# Fitting a nanobody to a head-tail adaptor protein

This site on the head-tail adaptor protein posed a mixed chemical problem. Its strands and a neighboring loop presented arginines and lysines beside hydrophobic side chains and exposed backbone, so a binder had to accommodate charge, nonpolar surface and hydrogen bonding together.

Target sequence: MNPALFRHRVIFQEYDPEAKNENGFPLPEDERYKNFHSSRAMIKTLNDKGSAYAFYEAATTHAKNTNSFVFRYSKLIHDKWISGKKLRIIFKGRKLEVLSVINDNEANKTLTIVGREII

Starting nanobody: QVQLQESGGGLVQAGGSLRLSCTTSGFISSNSVISWFRQAPGEEREFVGAIIAGSGSADYADSVKGRFTISRDNAKNTFYLQMNSLKTEDTAVYYCAKDKGDYYGDSPEYYDYWGQGTQVTVSS

Here is the predicted structure of the unmutated complex.
């Protein structure tokens, strides 16, 4: 894996269902995410025209809003996902709901994370 | 309502070390991202690194990774840029900046509060 390919900077957020404003009132749903980790990603873009899998994925609405990211392994991110935390990624001002976190080959080397953009 | 002020710049020989400070006033939430940028004459501001105020998680540009470290002193509302193994190409005005909320990136457009800058000059 070429380390120079991890060039896209992102922020990881964790949902806090008990998030409140300074006056103790619950925050709106979208504002209940806490930044906990910054990291660098390699982005896997599916070529909708060059792959039968990517072609089938592009035929559905959710596939068009889905991105794959690869990160260097992080025990912090992996543990939060395994414990069932609701995670989000901020990427160039875009918010993506984390749909899956895979420890590639169970090797603790890279995480492949699938995110779906929140509109 | 947020104000940032850099300090600690100066002249240092190549191979040396220097620590910059970014003193903040006003509210800095645990979700805030504080970044360092630098600018050489005639060039655009270049991302150096950033830290999440609450978690202490930091990230760095490739050109400085392993040499520079960002940290925070919660008791003093101060963020630090520790610069080790300095090179002449590190010569620049260094700025700290605060994110626009819910944005993060290595471009100046993601930041809305900036300090005045502090000059760092690395001599051979």
């Amino acid at each position: 894996m070429n380390p120079a390919l991890f060039r896209h900077r992102v922020i990881f957020q964790e949902y806090d269902p008990e998030a409140k404003n300074e006056n103790g009132f619950p925050l709106p749903e979208d504002e209940r995410y806490k930044n906990f980790h910054s990291s660098r990603a390699m982005i896997k873009t599916l070529n909708d025209k060059g792959s039968a899998y990517a072609f089938y994925e592009a035929a559905t609405t959710h596939a068009k809003n889905t991105n794959s990211f690869v990160f260097r392994y992080s025990k912090l991110i992996h543990d939060k996902w395994i414990s069932g935390k609701k995670l989000r990624i901020i990427f160039k001002g875009r918010k993506l709901e984390v749909l899956s976190v895979i420890n590639d080959n169970e090797a603790n080397k890279t995480l492949t994370i699938v995110g779906r953009e929140i509109i | 309502q947020v104000q940032l002020q850099e300090s600690g710049g100066g002249l240092v020989q190549a191979g040396g070390s220097l620590r910059l400070s970014c003193t903040t006033s006003g509210f800095i939430s645990s979700n805030s991202v504080i970044s360092w940028f630098r600018q050489a004459p005639g060039e655009e501001r270049e991302f150096v690194g950033a830290i999440i105020a609450g978690s202490g998680s930091a990230d760095y540009a490739d050109s400085v990774k392993g040499r520079f470290t960002i940290s925070r002193d919660n008791a003093k509302n101060t963020f630090y840029l520790q610069m080790n193994s300095l090179k002449t190409e590190d010569t620049a005005v260094y700025y700290c900046a605060k994110d626009k909320g819910d944005y993060y990136g290595d471009s100046p457009e993601y930041y809305d509060y900036w300090g005045q800058g502090t000059q760092v000059t690395v001599s051979s």

All structures here were modeled, and every effect on binding is a prediction, not a measurement. Numbering runs sequentially along each chain, without an antibody scheme. Each step mutated the incumbent, the best nanobody so far, and only improvements were carried forward.

## Step 1: V33→Y

The binder's V33, in CDR1, grazed target I11 and N35. Predicted affinity fell. The variant could not be placed reliably, perhaps because tyrosine needed more room than this position offered.

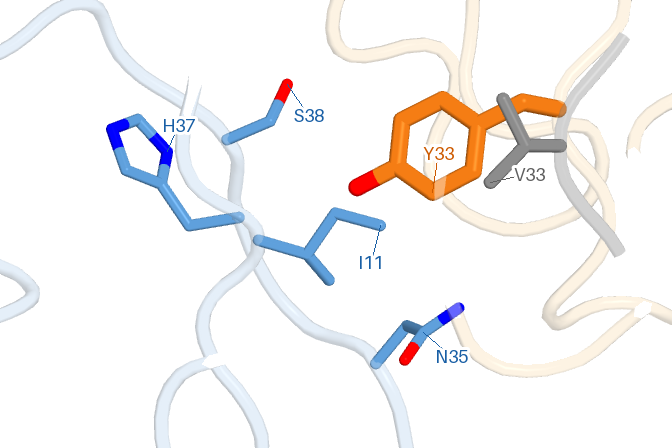
V33→Y near target I11, N35, H37 and S38, with the old side chain gray, the new one orange and target residues blue. Throughout, dashed lines are the polar contacts of just the one model drawn; a bond that most other predictions lack is treated as absent in the text.

## Step 2: N31→E + Y104→L + Y110→M

In CDR1, N31 hydrogen-bonded to the backbone of target Y33 and N35. In CDR3, Y104 lay against target R9, V10 and I11, and Y110 against K92. The combination was predicted to weaken binding. With three contacting residues changed and no dependable pose, no single mutation could be blamed.

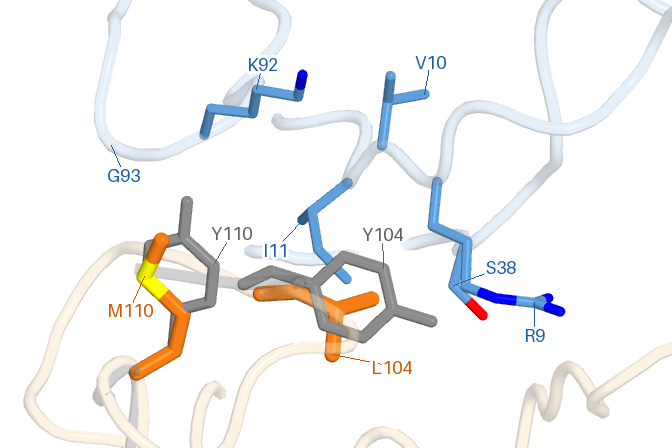
Y104→L + Y110→M overlaid on the incumbent's pose, near target R9, V10, I11 and K92.

## Step 3: D99→K + G105→L + Y111→V

None of these CDR3 residues touched the target consistently. Predicted affinity was essentially unchanged, and the incumbent stayed. L105 reached target R9 and I11 while binder I52 lost I11, suggesting that one contact had been traded for another.

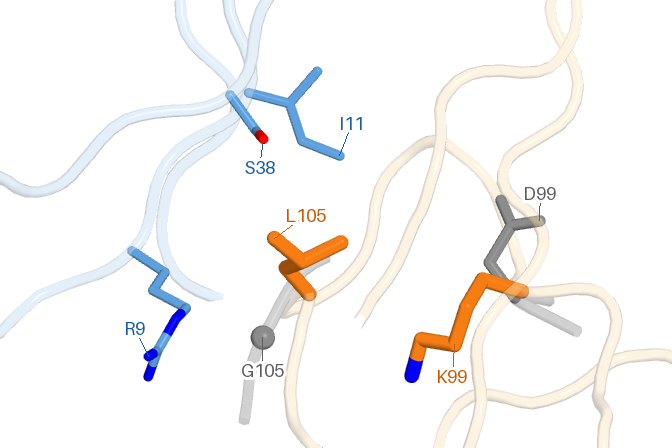
G105→L + D99→K with target R9, I11 and S38.

## Step 4: I28→L + S57→D

I28 in CDR1 had no lasting contact, while S57 in CDR2 hydrogen-bonded to target H37 and the S38 backbone. Predicted affinity rose, and both mutations were kept.

D57 retained those bonds and added one to the S38 side chain, although binder S55 lost its bond to the target F36 backbone. L28 remained uninvolved, making the carboxylate's extra acceptor the likelier cause, though it was never tested alone.

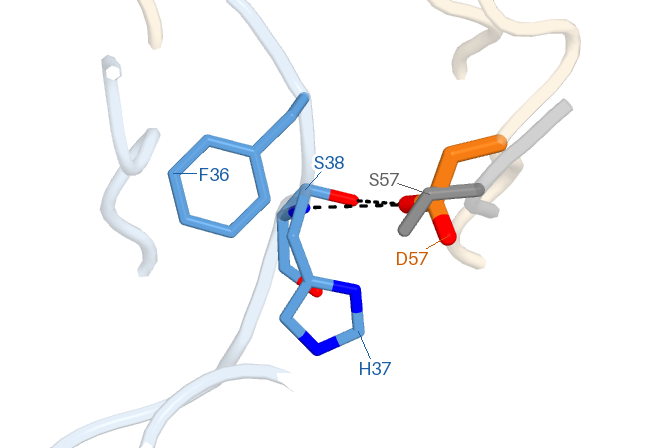
S57→D beside target F36, H37 and S38.

## Step 5: N31→F + D57→T + D106→E

N31 held the target backbone, D57 bonded to target H37 and S38, and D106 in CDR3 formed a salt bridge with target R9. The trio was predicted to weaken binding greatly, and no reliable pose emerged. Phenylalanine cannot make asparagine's side-chain hydrogen bonds, but altering either aspartate could also have hurt.

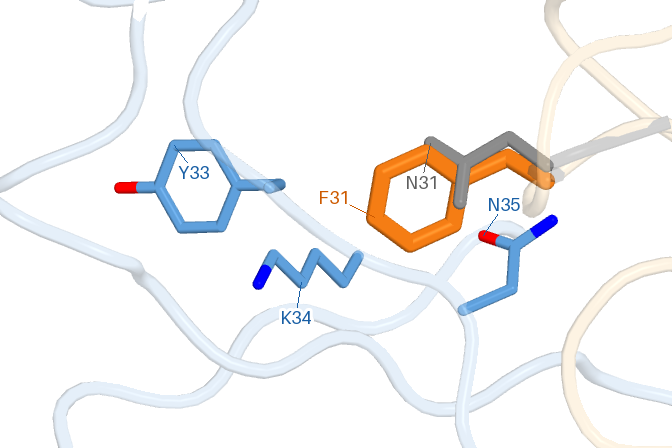
N31→F overlaid on the incumbent's pose, beside target Y33, K34 and N35.

## Step 6: I52→T + S55→I + Y103→G

In CDR2, I52 nestled against target I11, N35, F36 and H37, and S55 brushed N35 and F36. CDR3's Y103 rested on target G93. Predicted affinity fell steeply. The arrangement was uncertain, but shrinking I52 and Y103 plausibly removed useful packing.

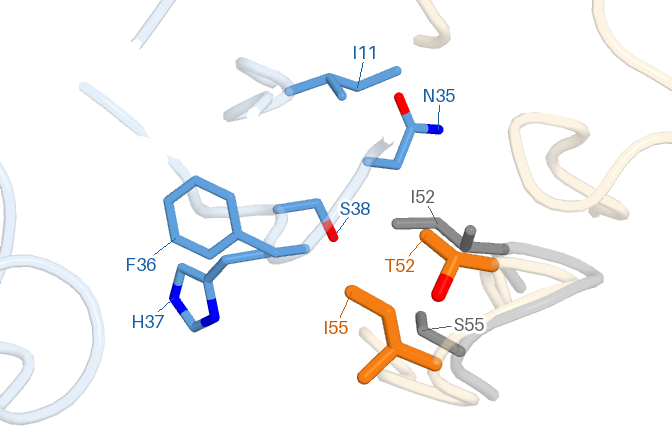
I52→T + S55→I near target I11, N35, F36 and H37.

## Step 7: A58→T

A58 in CDR2 only skimmed target S38. This mutation was predicted to weaken binding sharply and left no trustworthy pose. So slight an original contact did not explain the loss.

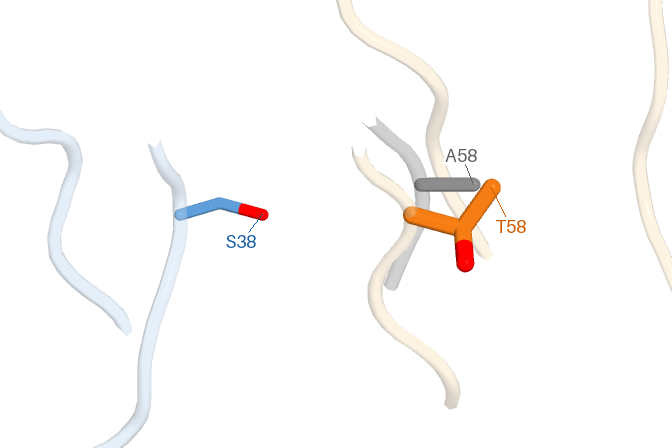
A58→T beside target S38.

## Step 8: Y110→N

The binder's Y110 leaned on target K92. With asparagine there, predicted affinity fell. N110 made no persistent contact, binder Y103 took up K92, and binder D57 lost its bond to the target S38 side chain. Asparagine was probably too short to replace the ring.

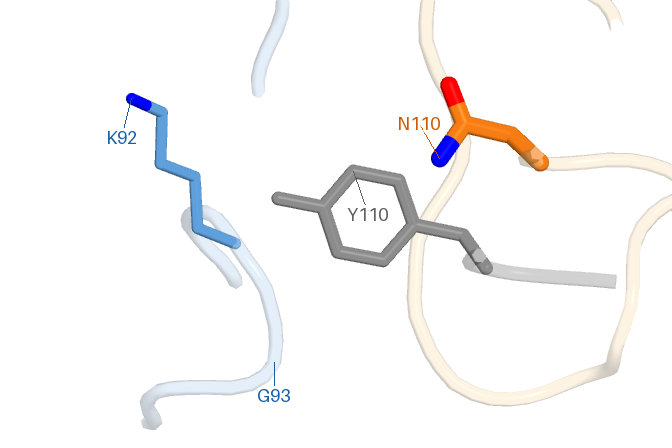
Y110→N with target K92 and G93.

## Step 9: I52→H + S55→Q

I52 sat against target I11 and N35 through H37, while S55 lightly touched N35 and F36. A large fall in predicted affinity followed. No convincing complex formed in the model; polar histidine may have suited the isoleucine's place poorly, or glutamine may have crowded it.

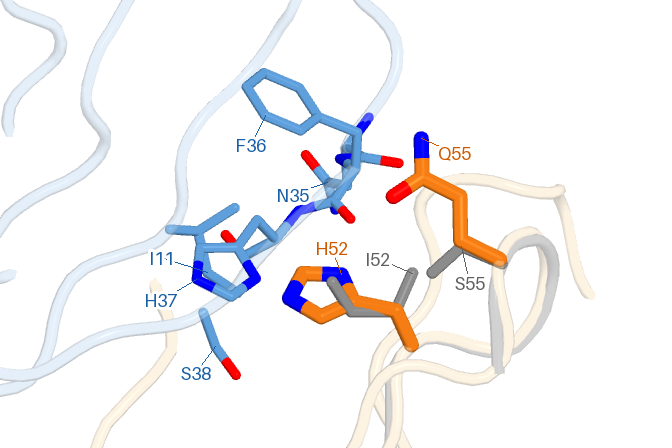
I52→H + S55→Q overlaid on the incumbent's pose, near target I11, N35, F36 and H37.

## Step 10: D102→L + Y104→D

D102 in CDR3 made a salt bridge with target K95 but lay near the like-charged target D30. Y104 covered target R9, V10, I11 and S38. The pair was predicted to weaken binding.

L102 met target G93, while D104 merely grazed K92. Binder Y103 shifted from G93 to I11, and binder D57 and D106 each lost some contact. Replacing a broad ring with a small charged group seemed the likelier problem.

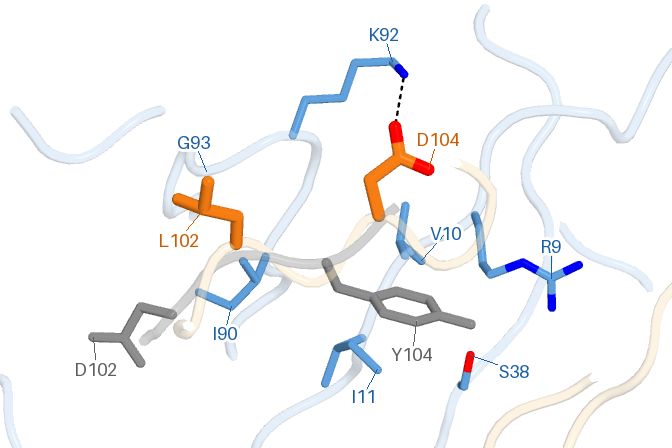
Y104→D + D102→L with target R9, I11, K92 and G93.

## Step 11: D102→L

This time D102, with its target neighbors K95 and D30, changed alone. Predicted affinity rose, giving a new incumbent.

L102 packed against target I90 and K95 and made a backbone-to-backbone hydrogen bond with G93, while binder Y103 gained target K92. Nonpolar packing and relief from charge repulsion apparently outweighed the lost salt bridge. This also pointed to Y104→D as the liability in step 10.

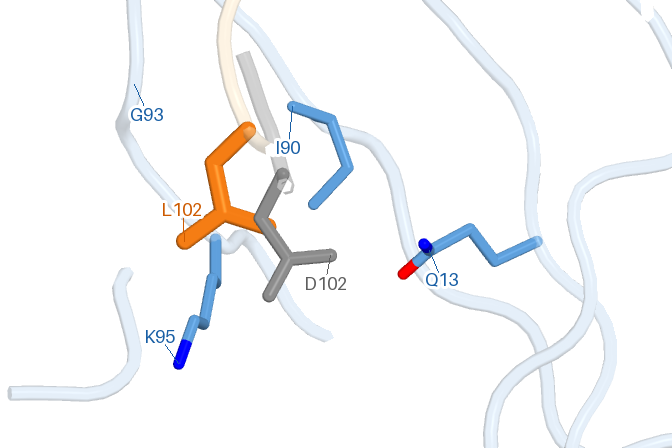
D102→L among target Q13, I90, G93 and K95.

## Step 12: S32→A + A58→T + L102→D

Neither S32 in CDR1 nor A58 had a stable target contact, whereas L102 engaged target I90, G93 and K95. Together, the mutations were predicted to weaken binding.

D102 regained its K95 salt bridge and its unfavorable neighbor D30, and T58 brushed target S38. Binder Y103 lost target K92, and binder K65 approached the like-charged target R40. Undoing step 11 probably accounted for the decline.

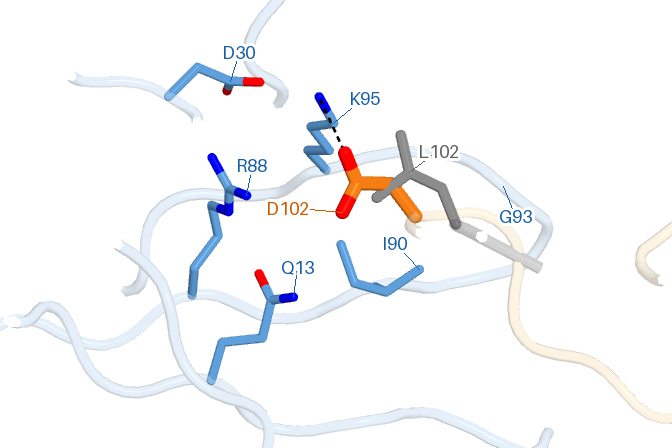
L102→D with target D30, I90, G93 and K95.

## Step 13: S32→A + A58→T + D99→Q

All three original residues lacked steady contact with the target. Predicted affinity rose, and the trio was carried forward.

T58 barely reached target S38, and A32 and Q99 stayed out of the interface, so contacts did not explain the gain. An effect on loop shape was possible. Given its large predicted cost in step 7, A58→T appeared to depend on the surrounding sequence.

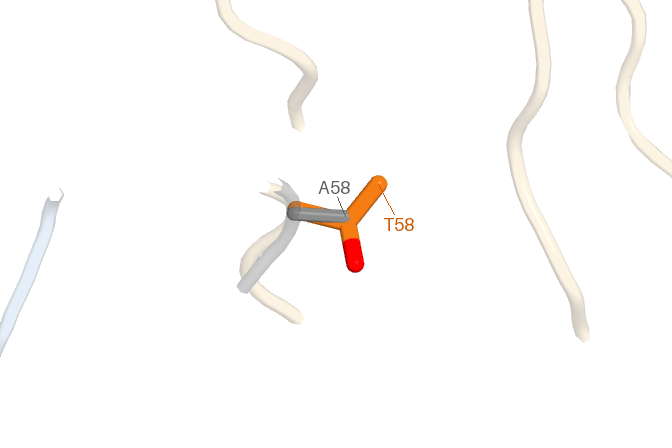
A58→T, with no target residue close enough to draw.

## Step 14: N31→D + Y103→F

N31 bonded to the backbone of target Y33 and N35, and Y103 lay on target K92 and G93. Predicted affinity plunged, and the pose was unresolved. Aspartate lacks asparagine's donor group, a plausible cause, although the missing tyrosine hydroxyl could also have mattered.

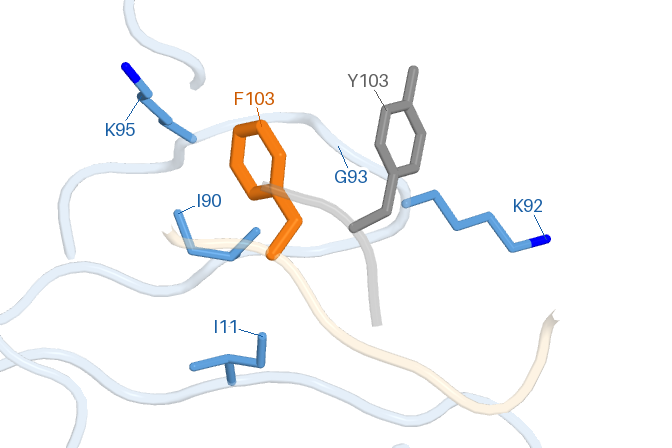
Y103→F near target I90, K92, G93 and K95.

## Step 15: V33→H + I52→L + L102→Y

V33 skimmed target I11 and N35, I52 pressed on N35 through H37, and L102 fitted against I90, G93 and K95. The set was predicted to weaken binding severely. Without a credible pose, poor fit of the larger or differently branched side chains remained a guess.

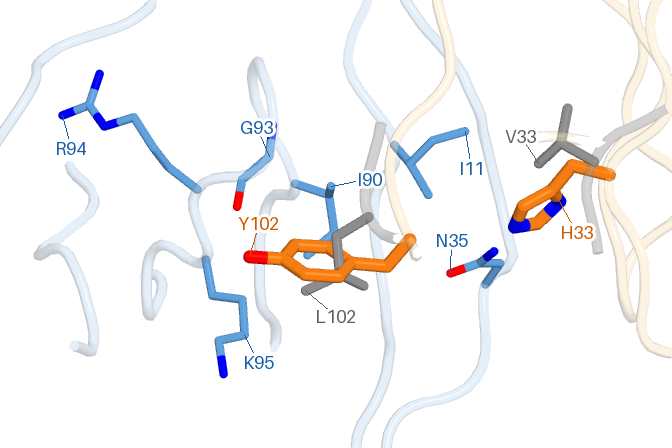
L102→Y + V33→H overlaid on the incumbent's pose, near target I11, N35, I90 and K95.

## Step 16: N31→V + D57→L + D59→V

N31 and D57 supplied hydrogen bonds along the target strand, and D59 in CDR2 paired with target R9. Predicted affinity fell far below the incumbent's. The variant had no well-defined placement, consistent with nonpolar side chains being unable to replace those polar interactions.

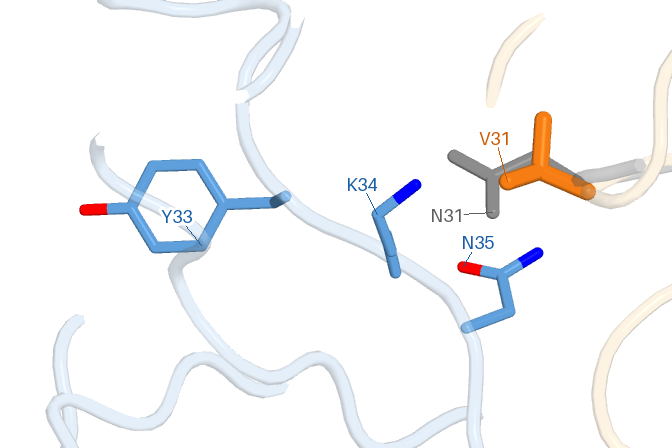
N31→V overlaid on the incumbent's pose, beside target Y33, K34 and N35.

## What this target wants from a binder

The best design came from step 13 and carried I28→L + S32→A + S57→D + A58→T + D99→Q + D102→L. Its predicted binding was far stronger than the start's, with moderate confidence in the modeled interface.

Final nanobody: QVQLQESGGGLVQAGGSLRLSCTTSGFLSSNAVISWFRQAPGEEREFVGAIIAGSGDTDYADSVKGRFTISRDNAKNTFYLQMNSLKTEDTAVYYCAKQKGLYYGDSPEYYDYWGQGTQVTVSS

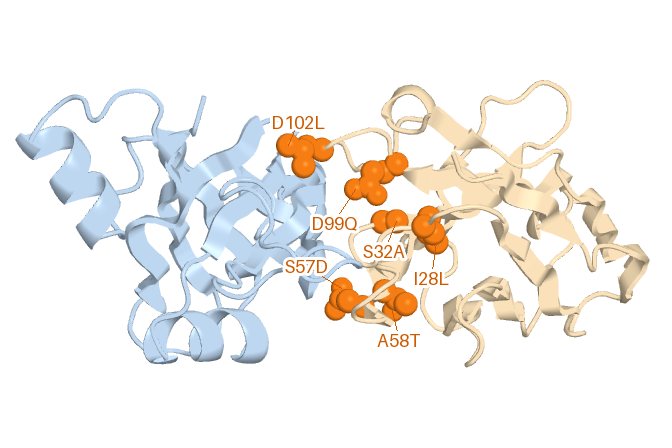
The final complex, with the target pale blue, the binder pale orange and side chains that differ from the start as orange spheres.

Along the target strand from Y33 to S38, the predictions favored hydrogen bonding from binder N31 and D57, with hydrophobic I52 packed between them. Acidic binder residues met the target's arginines: D59 and D106 at R9, and D62 at R40. At target K95, however, with I90 and D30 nearby, leucine at binder position 102 was preferred to a salt-bridging aspartate. Aromatic Y103 covered target K92 and G93, and Y104 covered R9, I11 and S38.

The predictions argued against tyrosine at binder position 33, aspartate at 104 and asparagine at 110, while threonine at 58 depended on context. Every variant that replaced N31 or I52 also lost predicted affinity. Although those mutations always came with others, the predictions favored leaving both residues in place.